# Reshaping an antibody against a Nocardia lipoprotein

The target was a DUF7373 family lipoprotein from Nocardia, possibly just one domain of the full protein. Its site spanned a helix, strands and loops, mixing acidic side chains with hydrophobic ones and lysine.

Target sequence: MHGRSDLTSRLFTDTKVDAFALDDSGVYRTADAAAAARLIAGFVDQATDSFAVIDPPPGLPDAKCLKKLDDPVVIDLSADYQCYIAYDRYVGNVGASQVQDLYQQAAAQYKLLAAGH

Starting antibody Fv: VH: EVQLQESGPSLVKPSQTLSLTCSVTGDSIDFVLYSWIRKFPGNKLEYMGYISASERTFYHPSLKSRISITRDTSKNQYYLQLNSVTTEDTATYYCASEERNVWGAGTTVTVSS VL: DIVLTQSPATLSVTPGDSVSLSCRASQSVDYLLHWYQQKSHESPRLLIKYATTLQSGIPSRFSGSGSGTDFTLSINSVETEDFGMYFCQQTNSRPQTFGGGTKLEIK

The two are predicted to dock like this:
């Protein structure tokens, strides 16, 4: 059975990745809401060795948020806390060094996605 | 409803390989990370390792030289292989998904002559 | 490995009592600390995730608190179905580790 590259290829094919490219605001565009959810699942899976899943912000139960593992073997230069936020077929990513700031940025990102679409 | 069920031998001799299967029903394993956890006599729990949806693995350092976790998505199954077992590997073995908050019923394996 | 020390090892109570179970980590695990219940001949059941988040289907008499190194599981007005083993687990650092457990038994 095929490994990670096969799963990633299937996710991107299913999401119609042409809309996947980042816009000037750093927003991913997918074919539909289901494709957006699969893209987020792919990002979370890619992060498994470097991050643990944490609770989403209370007002955004469908967001996927991550905290960098305290694991000296795996190095990741991205922010210590990250969220992926979906609005319809759009996906945003925010990062912060503290969870309180992360949740504020996630809420702000969601509002921008909803306002622009 | 997602259900996990472990299966395999209940008795394994020292130096042999322990092979267990986790069968998953009610969910596709394509996009889910699964773990193996064991409980020793005396109620000590040990996280053995995981395999991610993209088949990246993590193994407990004390087991890394003799453990293998694999999957077969066409059968919707996960597998544990533990080589060169000793009596200290006697335990109840669980498969689990933290994302789905579900554990299998567990299977007790005794390693004995 | 992060060591989780649970105390007491055994806690004998009368139904209706309120109790607290302790879990202390050898180094900070932030809030990535989870509580499980395991009754005889059953698999573990997740009660609390991320120190304080009560899981769906778990009675509201259960609650969790703490962060960093000191964590508490509280049960208000213990019921007869609550006795069994309780384990904490941390997921902040690999390998994930479990505490040694607290046995809650009816006096």
């Amino acid at each position: 059975m095929h490994g990670r590259s096969d799963l990633t290829s299937r996710l991107f094919t299913d999401t119609k990745v042409d809309a996947f490219a980042l816009d000037d605001s750093g927003v991913y565009r997918t074919a539909d809401a289901a494709a957006a959810a699969r893209l987020i699942a792919g990002f979370v899976d890619q992060a498994t060795d470097s991050f643990a899943v944490i609770d989403p912000p209370p007002g955004l139960p469908d967001a996927k948020c991550l905290k960098k593992l305290d694991d000296p073997v795996v190095i990741d230069l991205s922010a210590d806390y990250q969220c992926y936020i979906a609005y319809d077929r759009y996906v945003g990513n925010v990062g912060a060094s503290q969870v309180q700031d992360l949740y504020q940025q996630a809420a702000a990102q969601y509002k921008l996605l909803a306002a622009g679409h | 409803e997602v259900q996990l069920q472990e299966s395999g031998p209940s008795l394994v001799k020292p130096s042999q390989t322990l092979s267990l299967t986790c069968s998953v029903t009610g969910d596709s394993i394509d996009f889910v990370l699964y773990s193996w956890i064991r409980k020793f006599p005396g109620n000590k729990l040990e996280y053995m390792g995981y395999i991610s949806a993209s088949e990246r693995t993590f193994y407990h350092p004390s087991l890394k030289s003799r453990i293998s976790i694999t999957r077969d998505t066409s059968k919707n199954q996960y597998y544990l292989q533990l080589n060169s077992v000793t009596t200290e590997d006697t335990a109840t073995y669980y498969c689990a998904s933290e994302e789905r908050n579900v554990w299998g019923a567990g299977t007790t394996v005794t390693v004995s002559s | 490995d992060i060591v989780l020390t649970q105390s007491p090892a055994t806690l004998s109570v009368t139904p209706g009592d309120s109790v607290s179970l302790s879990c202390r980590a050898s180094q900070s695990v932030d809030y990535l600390l989870h509580w499980y219940q395991q009754k005889s001949h059953e698999s573990p059941r997740l009660l609390i995730k991320y120190a304080t988040t009560l899981q769906s289907g778990i009675p509201s008499r259960f609650s969790g608190s703490g962060s960093g190194t000191d964590f508490t599981l509280s049960i208000n007005s213990v019921e007869t179905e609550d006795f069994g083993m309780y384990f904490c687990q941390q997921t902040n650092s690999r390998p994930q580790t479990f505490g040694g457990g607290t046995k809650l038994e009816i006096k």

Antibody residues carry H: for the heavy chain or L: for the light chain, and target residues have no prefix. Numbering runs sequentially along each chain, without an antibody numbering scheme. Every structure and every effect on binding described here came from computation, and none was measured in an experiment. Each step tried a swap on the best design so far.

Step 1. L:p.Leu32Trp enlarged a CDR-L1 leucine that rested against the target's Lys67. Predicted affinity fell sharply, and the leucine stayed. The variant could not be placed reliably on the target, but the bulky indole may have been hard to accommodate beside the lysine.

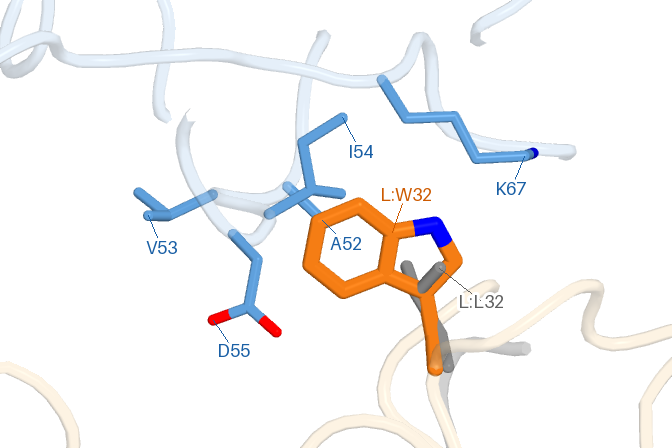
L:p.Leu32Trp overlaid on the earlier design's pose, with the old side chain gray, the new one orange, and target residues including Ile54 and Lys67 blue. The close-ups each come from a single predicted structure, whose polar contacts are dashed; only those that persist from model to model count as bonds in the text.

Step 2. H:p.Tyr50Pro replaced a CDR-H2 tyrosine that lay against Thr48 and hydrogen-bonded to its backbone and to Asp49. The variant was predicted to bind far worse and was dropped. No dependable binding geometry emerged. Proline lacks both the aromatic ring and the hydroxyl, so it probably could not replace those interactions.

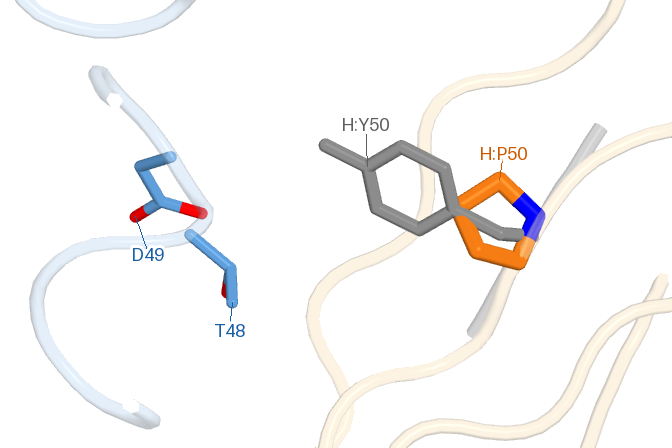
H:p.Tyr50Pro with the target's Thr48 and Asp49.

Step 3. H:p.Tyr50Thr put a small hydroxyl-bearing residue in place of the same tyrosine, the partner of Thr48 and Asp49. This was predicted to destabilize the complex greatly, so tyrosine remained. The bound arrangement was again uncertain. Together, the two swaps suggested that the position needed the ring's reach and packing surface, which a hydroxyl alone could not supply.

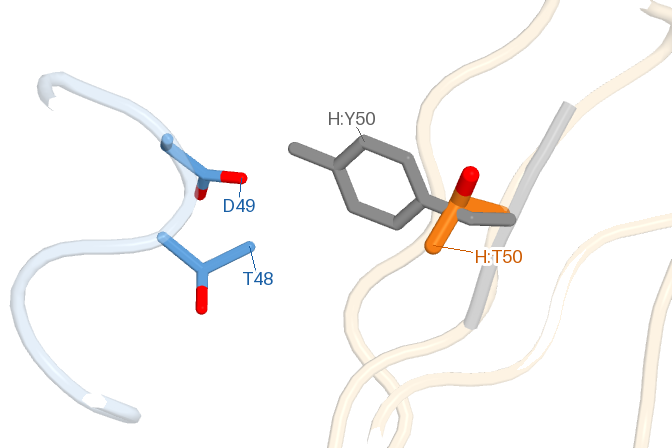
H:p.Tyr50Thr overlaid on the earlier design's pose, beside the target's Thr48 and Asp49.

Step 4. H:p.Ser54Ala removed the hydroxyl from a CDR-H2 serine that hydrogen-bonded to Asp45 through both side chain and backbone. A large fall in predicted affinity ruled it out. There was no trustworthy model to inspect, though losing a hydrogen-bond donor beside the carboxylate was a likely cause.

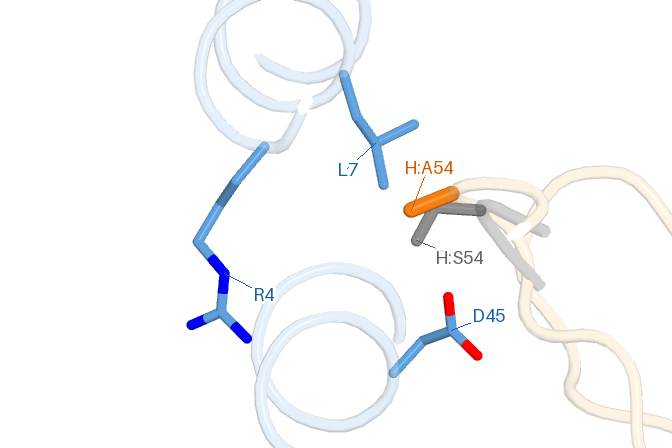
H:p.Ser54Ala with the target's Arg4, Leu7 and Asp45.

Step 5. H:p.Ser52Arg introduced a long, positive side chain where a CDR-H2 serine only grazed Asp45 and Thr48. The design was predicted to bind much worse and was set aside. Its position on the target was unresolved. Despite the acidic neighbourhood, there may have been too little room for arginine.

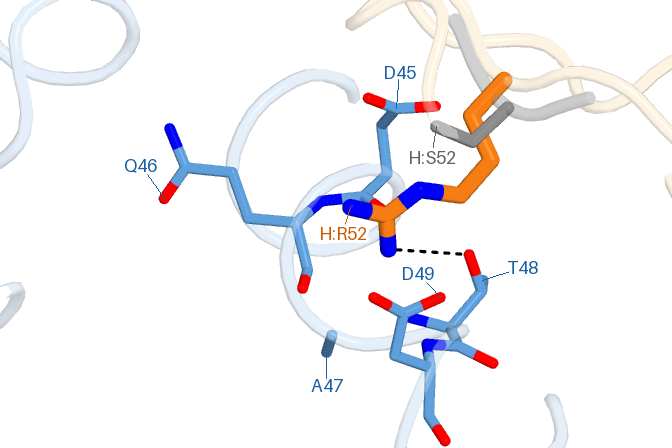
H:p.Ser52Arg beside the target stretch from Asp45 to Asp49.

Step 6. H:p.Glu55Arg reversed the charge of a CDR-H2 residue that had no lasting contact with the target. Predicted affinity was essentially unchanged, and glutamate was retained. Arginine found no stable partner either, suggesting that charge mattered little here.

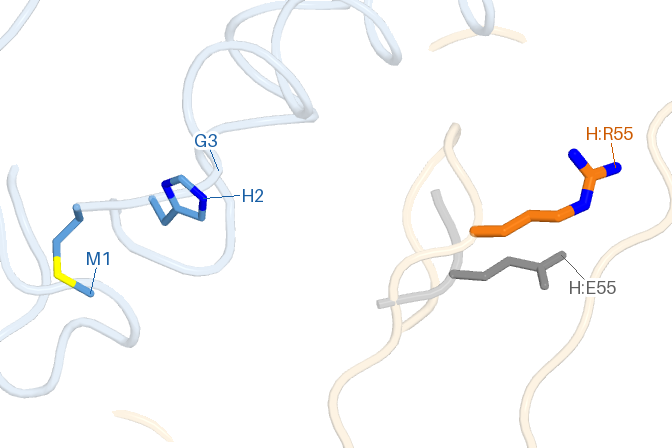
H:p.Glu55Arg with the target's Met1, His2 and Gly3.

Step 7. H:p.Ala53Pro changed a CDR-H2 alanine whose backbone hydrogen-bonded to Asp45. The swap was predicted to destabilize the complex and was not kept. Proline touched Asp45 without making that bond, while H:Tyr50 lost its hydrogen bond to Asp49 and L:Tyr50 its packing against Val53. Proline has no backbone NH to offer a carboxylate, which plausibly explained the setback.

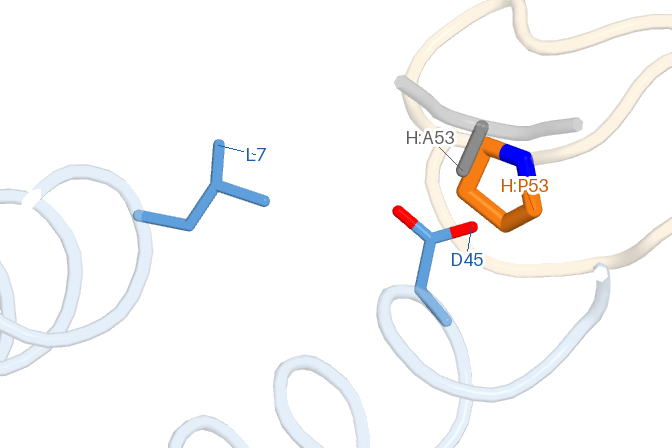
H:p.Ala53Pro with the target's Leu7 and Asp45.

Step 8. L:p.Thr53Asp placed an acid in CDR-L2, where threonine had hydrogen-bonded to Asp55. Predicted affinity fell steeply, so threonine stayed. The complex was too uncertain to reveal new contacts, but repulsion between neighbouring carboxylates was a reasonable explanation.

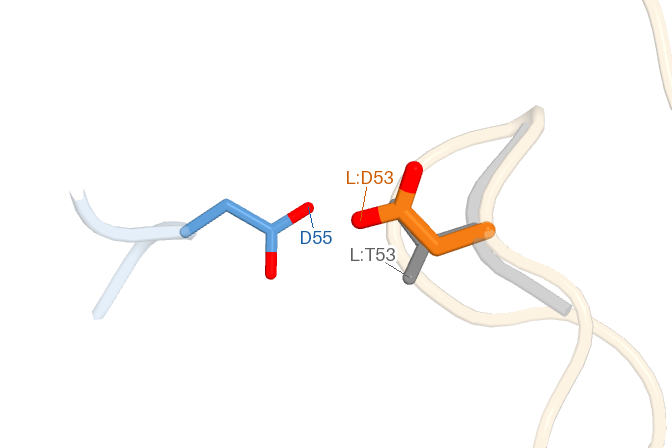
L:p.Thr53Asp overlaid on the earlier design's pose, next to the target's Asp55.

Step 9. H:p.Arg56Gln neutralized a CDR-H2 arginine that formed salt bridges with Asp45 and Asp49 and hydrogen-bonded to the Asp45 backbone. It also lay against Gln46 and the like-charged Arg4. The glutamine variant was predicted to bind far worse and was discarded. No reliable placement emerged, and losing the salt bridges probably outweighed any relief from repulsion by Arg4.

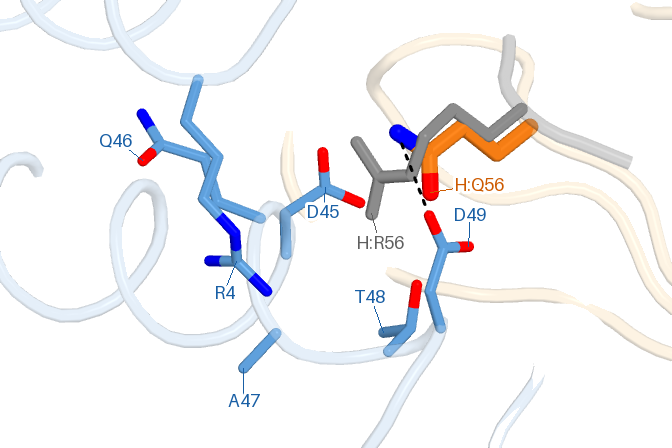
H:p.Arg56Gln with target residues including Arg4, Asp45, Gln46 and Asp49.

Step 10. L:p.Tyr31Phe took the hydroxyl off a CDR-L1 ring that sat against Ile54. Predicted affinity rose, making this the best design so far. Phenylalanine kept the Ile54 contact and also met Lys67 and Tyr81. A less polar ring may have settled more comfortably among the nonpolar parts of those side chains.

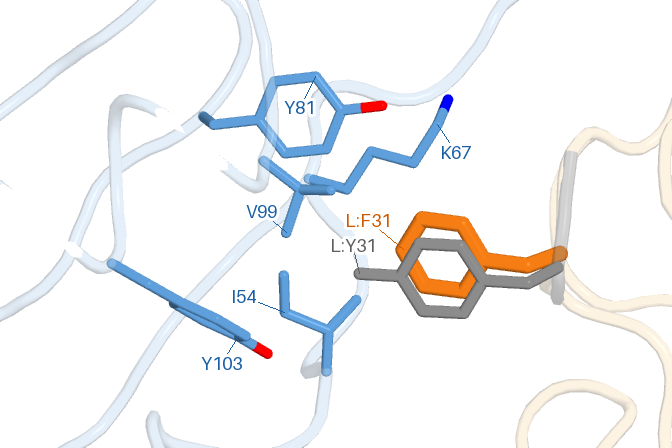
L:p.Tyr31Phe with target residues including Ile54, Lys67 and Tyr81.

Step 11. H:p.Glu55Gly removed the side chain of the CDR-H2 glutamate that had no regular target partner. The variant was predicted to bind about as well and was not adopted. Glycine made no persistent contact itself. Elsewhere, H:Ala53 gained packing against Asp45 and H:Glu99 a salt bridge to Lys64, while H:Arg56 lost touch with Gln46. As in step 6, the position seemed tolerant.

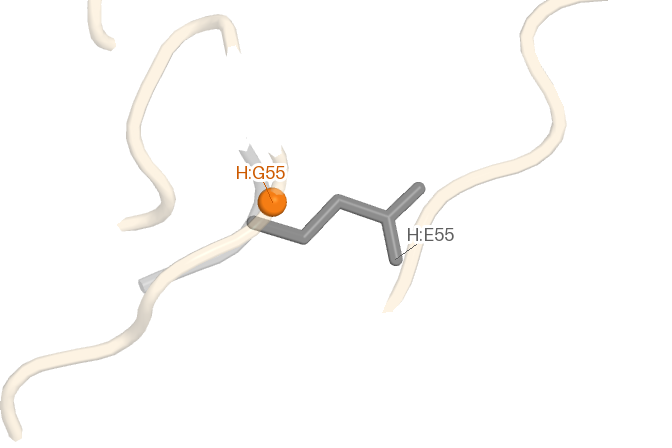
H:p.Glu55Gly, with no target residue near enough to draw.

Step 12. L:p.Asn92Lys replaced a CDR-L3 asparagine that hydrogen-bonded to Lys67 and shared a backbone-to-backbone hydrogen bond with Asp70. It was predicted to destabilize the complex severely and was rejected. Its contacts could not be read with confidence, but it likely exchanged a hydrogen-bond acceptor for a charge that repelled Lys67.

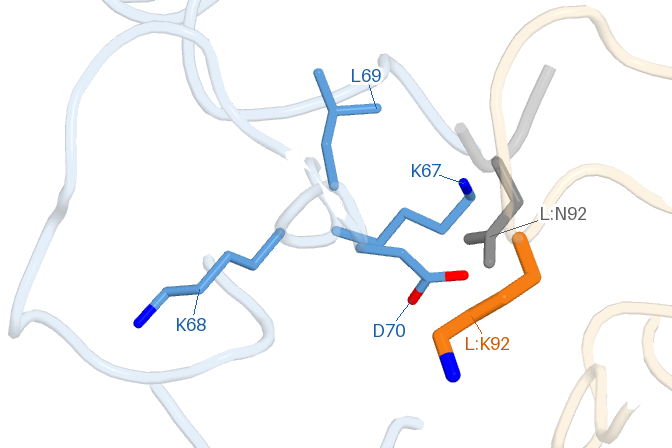
L:p.Asn92Lys beside the target stretch from Lys67 to Asp70.

Step 13. L:p.Pro95Leu changed a CDR-L3 proline that made no consistent target contact. The result was predicted to bind better, and the swap was carried forward alongside L:Phe31. Leucine only brushed Asp71. Its neighbour L:Arg94 lost a salt bridge to Asp49 and gained a hydrogen bond to the Asp71 backbone, while H:Phe31 came against Ala41 and H:Ser52 against Thr48. The benefit may have been indirect, with the loop adjusting once proline's constraint was gone.

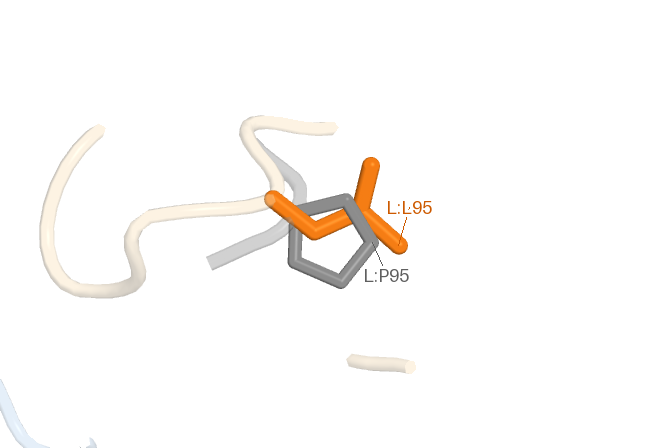
L:p.Pro95Leu, with no target residue within drawing range.

Step 14. H:p.Leu33Pro exchanged a CDR-H1 leucine that leaned on Thr48. A rise in predicted affinity added it to the best design so far. Proline preserved the Thr48 contact, while the target's Lys16 lost a salt bridge with H:Asp30 and packing with H:Phe31. These contacts did not explain the gain, although a stiffer loop was one possibility.

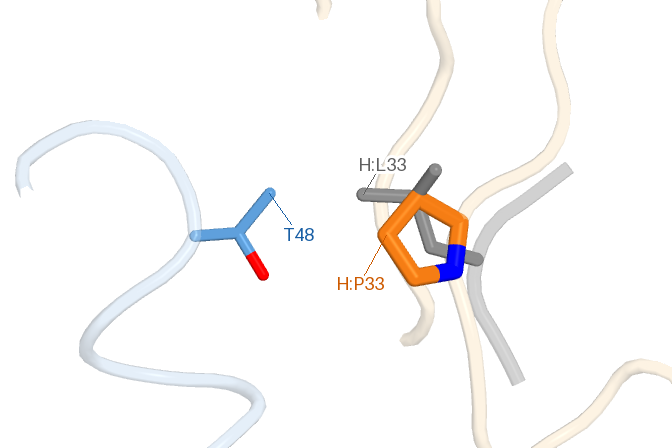
H:p.Leu33Pro with the target's Thr48.

Step 15. L:p.Leu32Trp revisited the leucine beside Lys67, now in the updated design. It was predicted to bind far worse, and leucine was retained. Tryptophan contacted Ile54, Lys67 and Tyr81, and Asp55 gained a salt bridge with L:Lys49 and a hydrogen bond from L:Tyr50 to its backbone. However, L:Asp30 lost its packing and salt bridge with Lys67, L:Gln27 lost its hydrogen bond to Asp70, and H:Arg100 approached the like-charged Lys64. Making room for the indole apparently cost more than the new contacts returned.

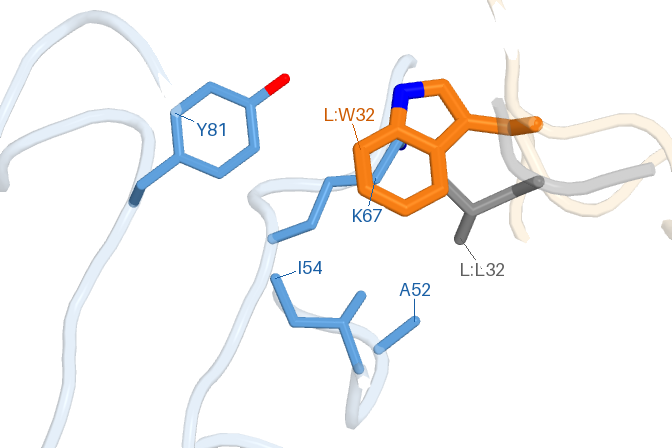
L:p.Leu32Trp with the target's Ala52, Ile54, Lys67 and Tyr81.

The best design overall came from step 14 and carried L:p.Tyr31Phe + L:p.Pro95Leu + H:p.Leu33Pro. It was predicted to bind far better than the starting antibody, with a confidently modelled interface.

Final sequence: VH: EVQLQESGPSLVKPSQTLSLTCSVTGDSIDFVPYSWIRKFPGNKLEYMGYISASERTFYHPSLKSRISITRDTSKNQYYLQLNSVTTEDTATYYCASEERNVWGAGTTVTVSS VL: DIVLTQSPATLSVTPGDSVSLSCRASQSVDFLLHWYQQKSHESPRLLIKYATTLQSGIPSRFSGSGSGTDFTLSINSVETEDFGMYFCQQTNSRLQTFGGGTKLEIK

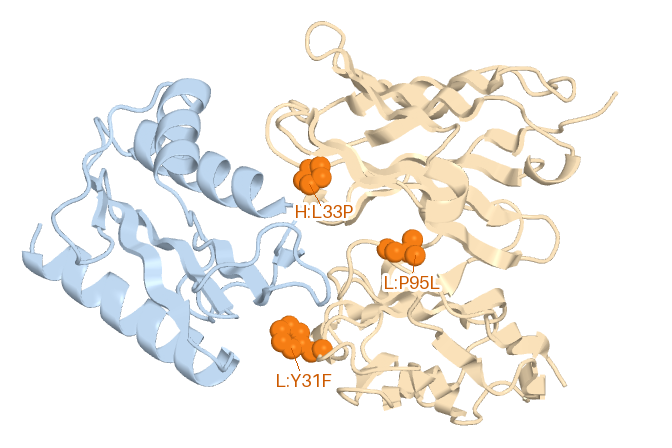
The whole final complex, with the target pale blue, the antibody pale orange and side chains that differ from the start as orange spheres.

On the heavy chain, the predictions favored hydrogen-bond donors and positive charge facing Asp45 and Asp49, supplied by the H:Ala53 backbone, the H:Ser54 hydroxyl and H:Arg56. Around Thr48, they favored aromatic H:Tyr50, small H:Ser52 and compact H:Pro33, while H:Glu55 tolerated both replacements tried.

On the light chain, they favored nonpolar L:Phe31 against Ile54 and Tyr81, with medium-sized L:Leu32 and neutral, polar L:Asn92 beside Lys67. L:Leu95 was preferred to proline, next to an L:Arg94 that ended up salt-bridged to Asp71. That arginine, L:Asp30 at Lys67, and L:Tyr50 along Val53 to Asp55 also supported the modelled interface, though none was varied.

The predictions disfavored bulky replacements for H:Ser52 or L:Leu32, an acid facing Asp55, a positive charge facing Lys67, and proline where it removed a backbone donor or an aromatic contact.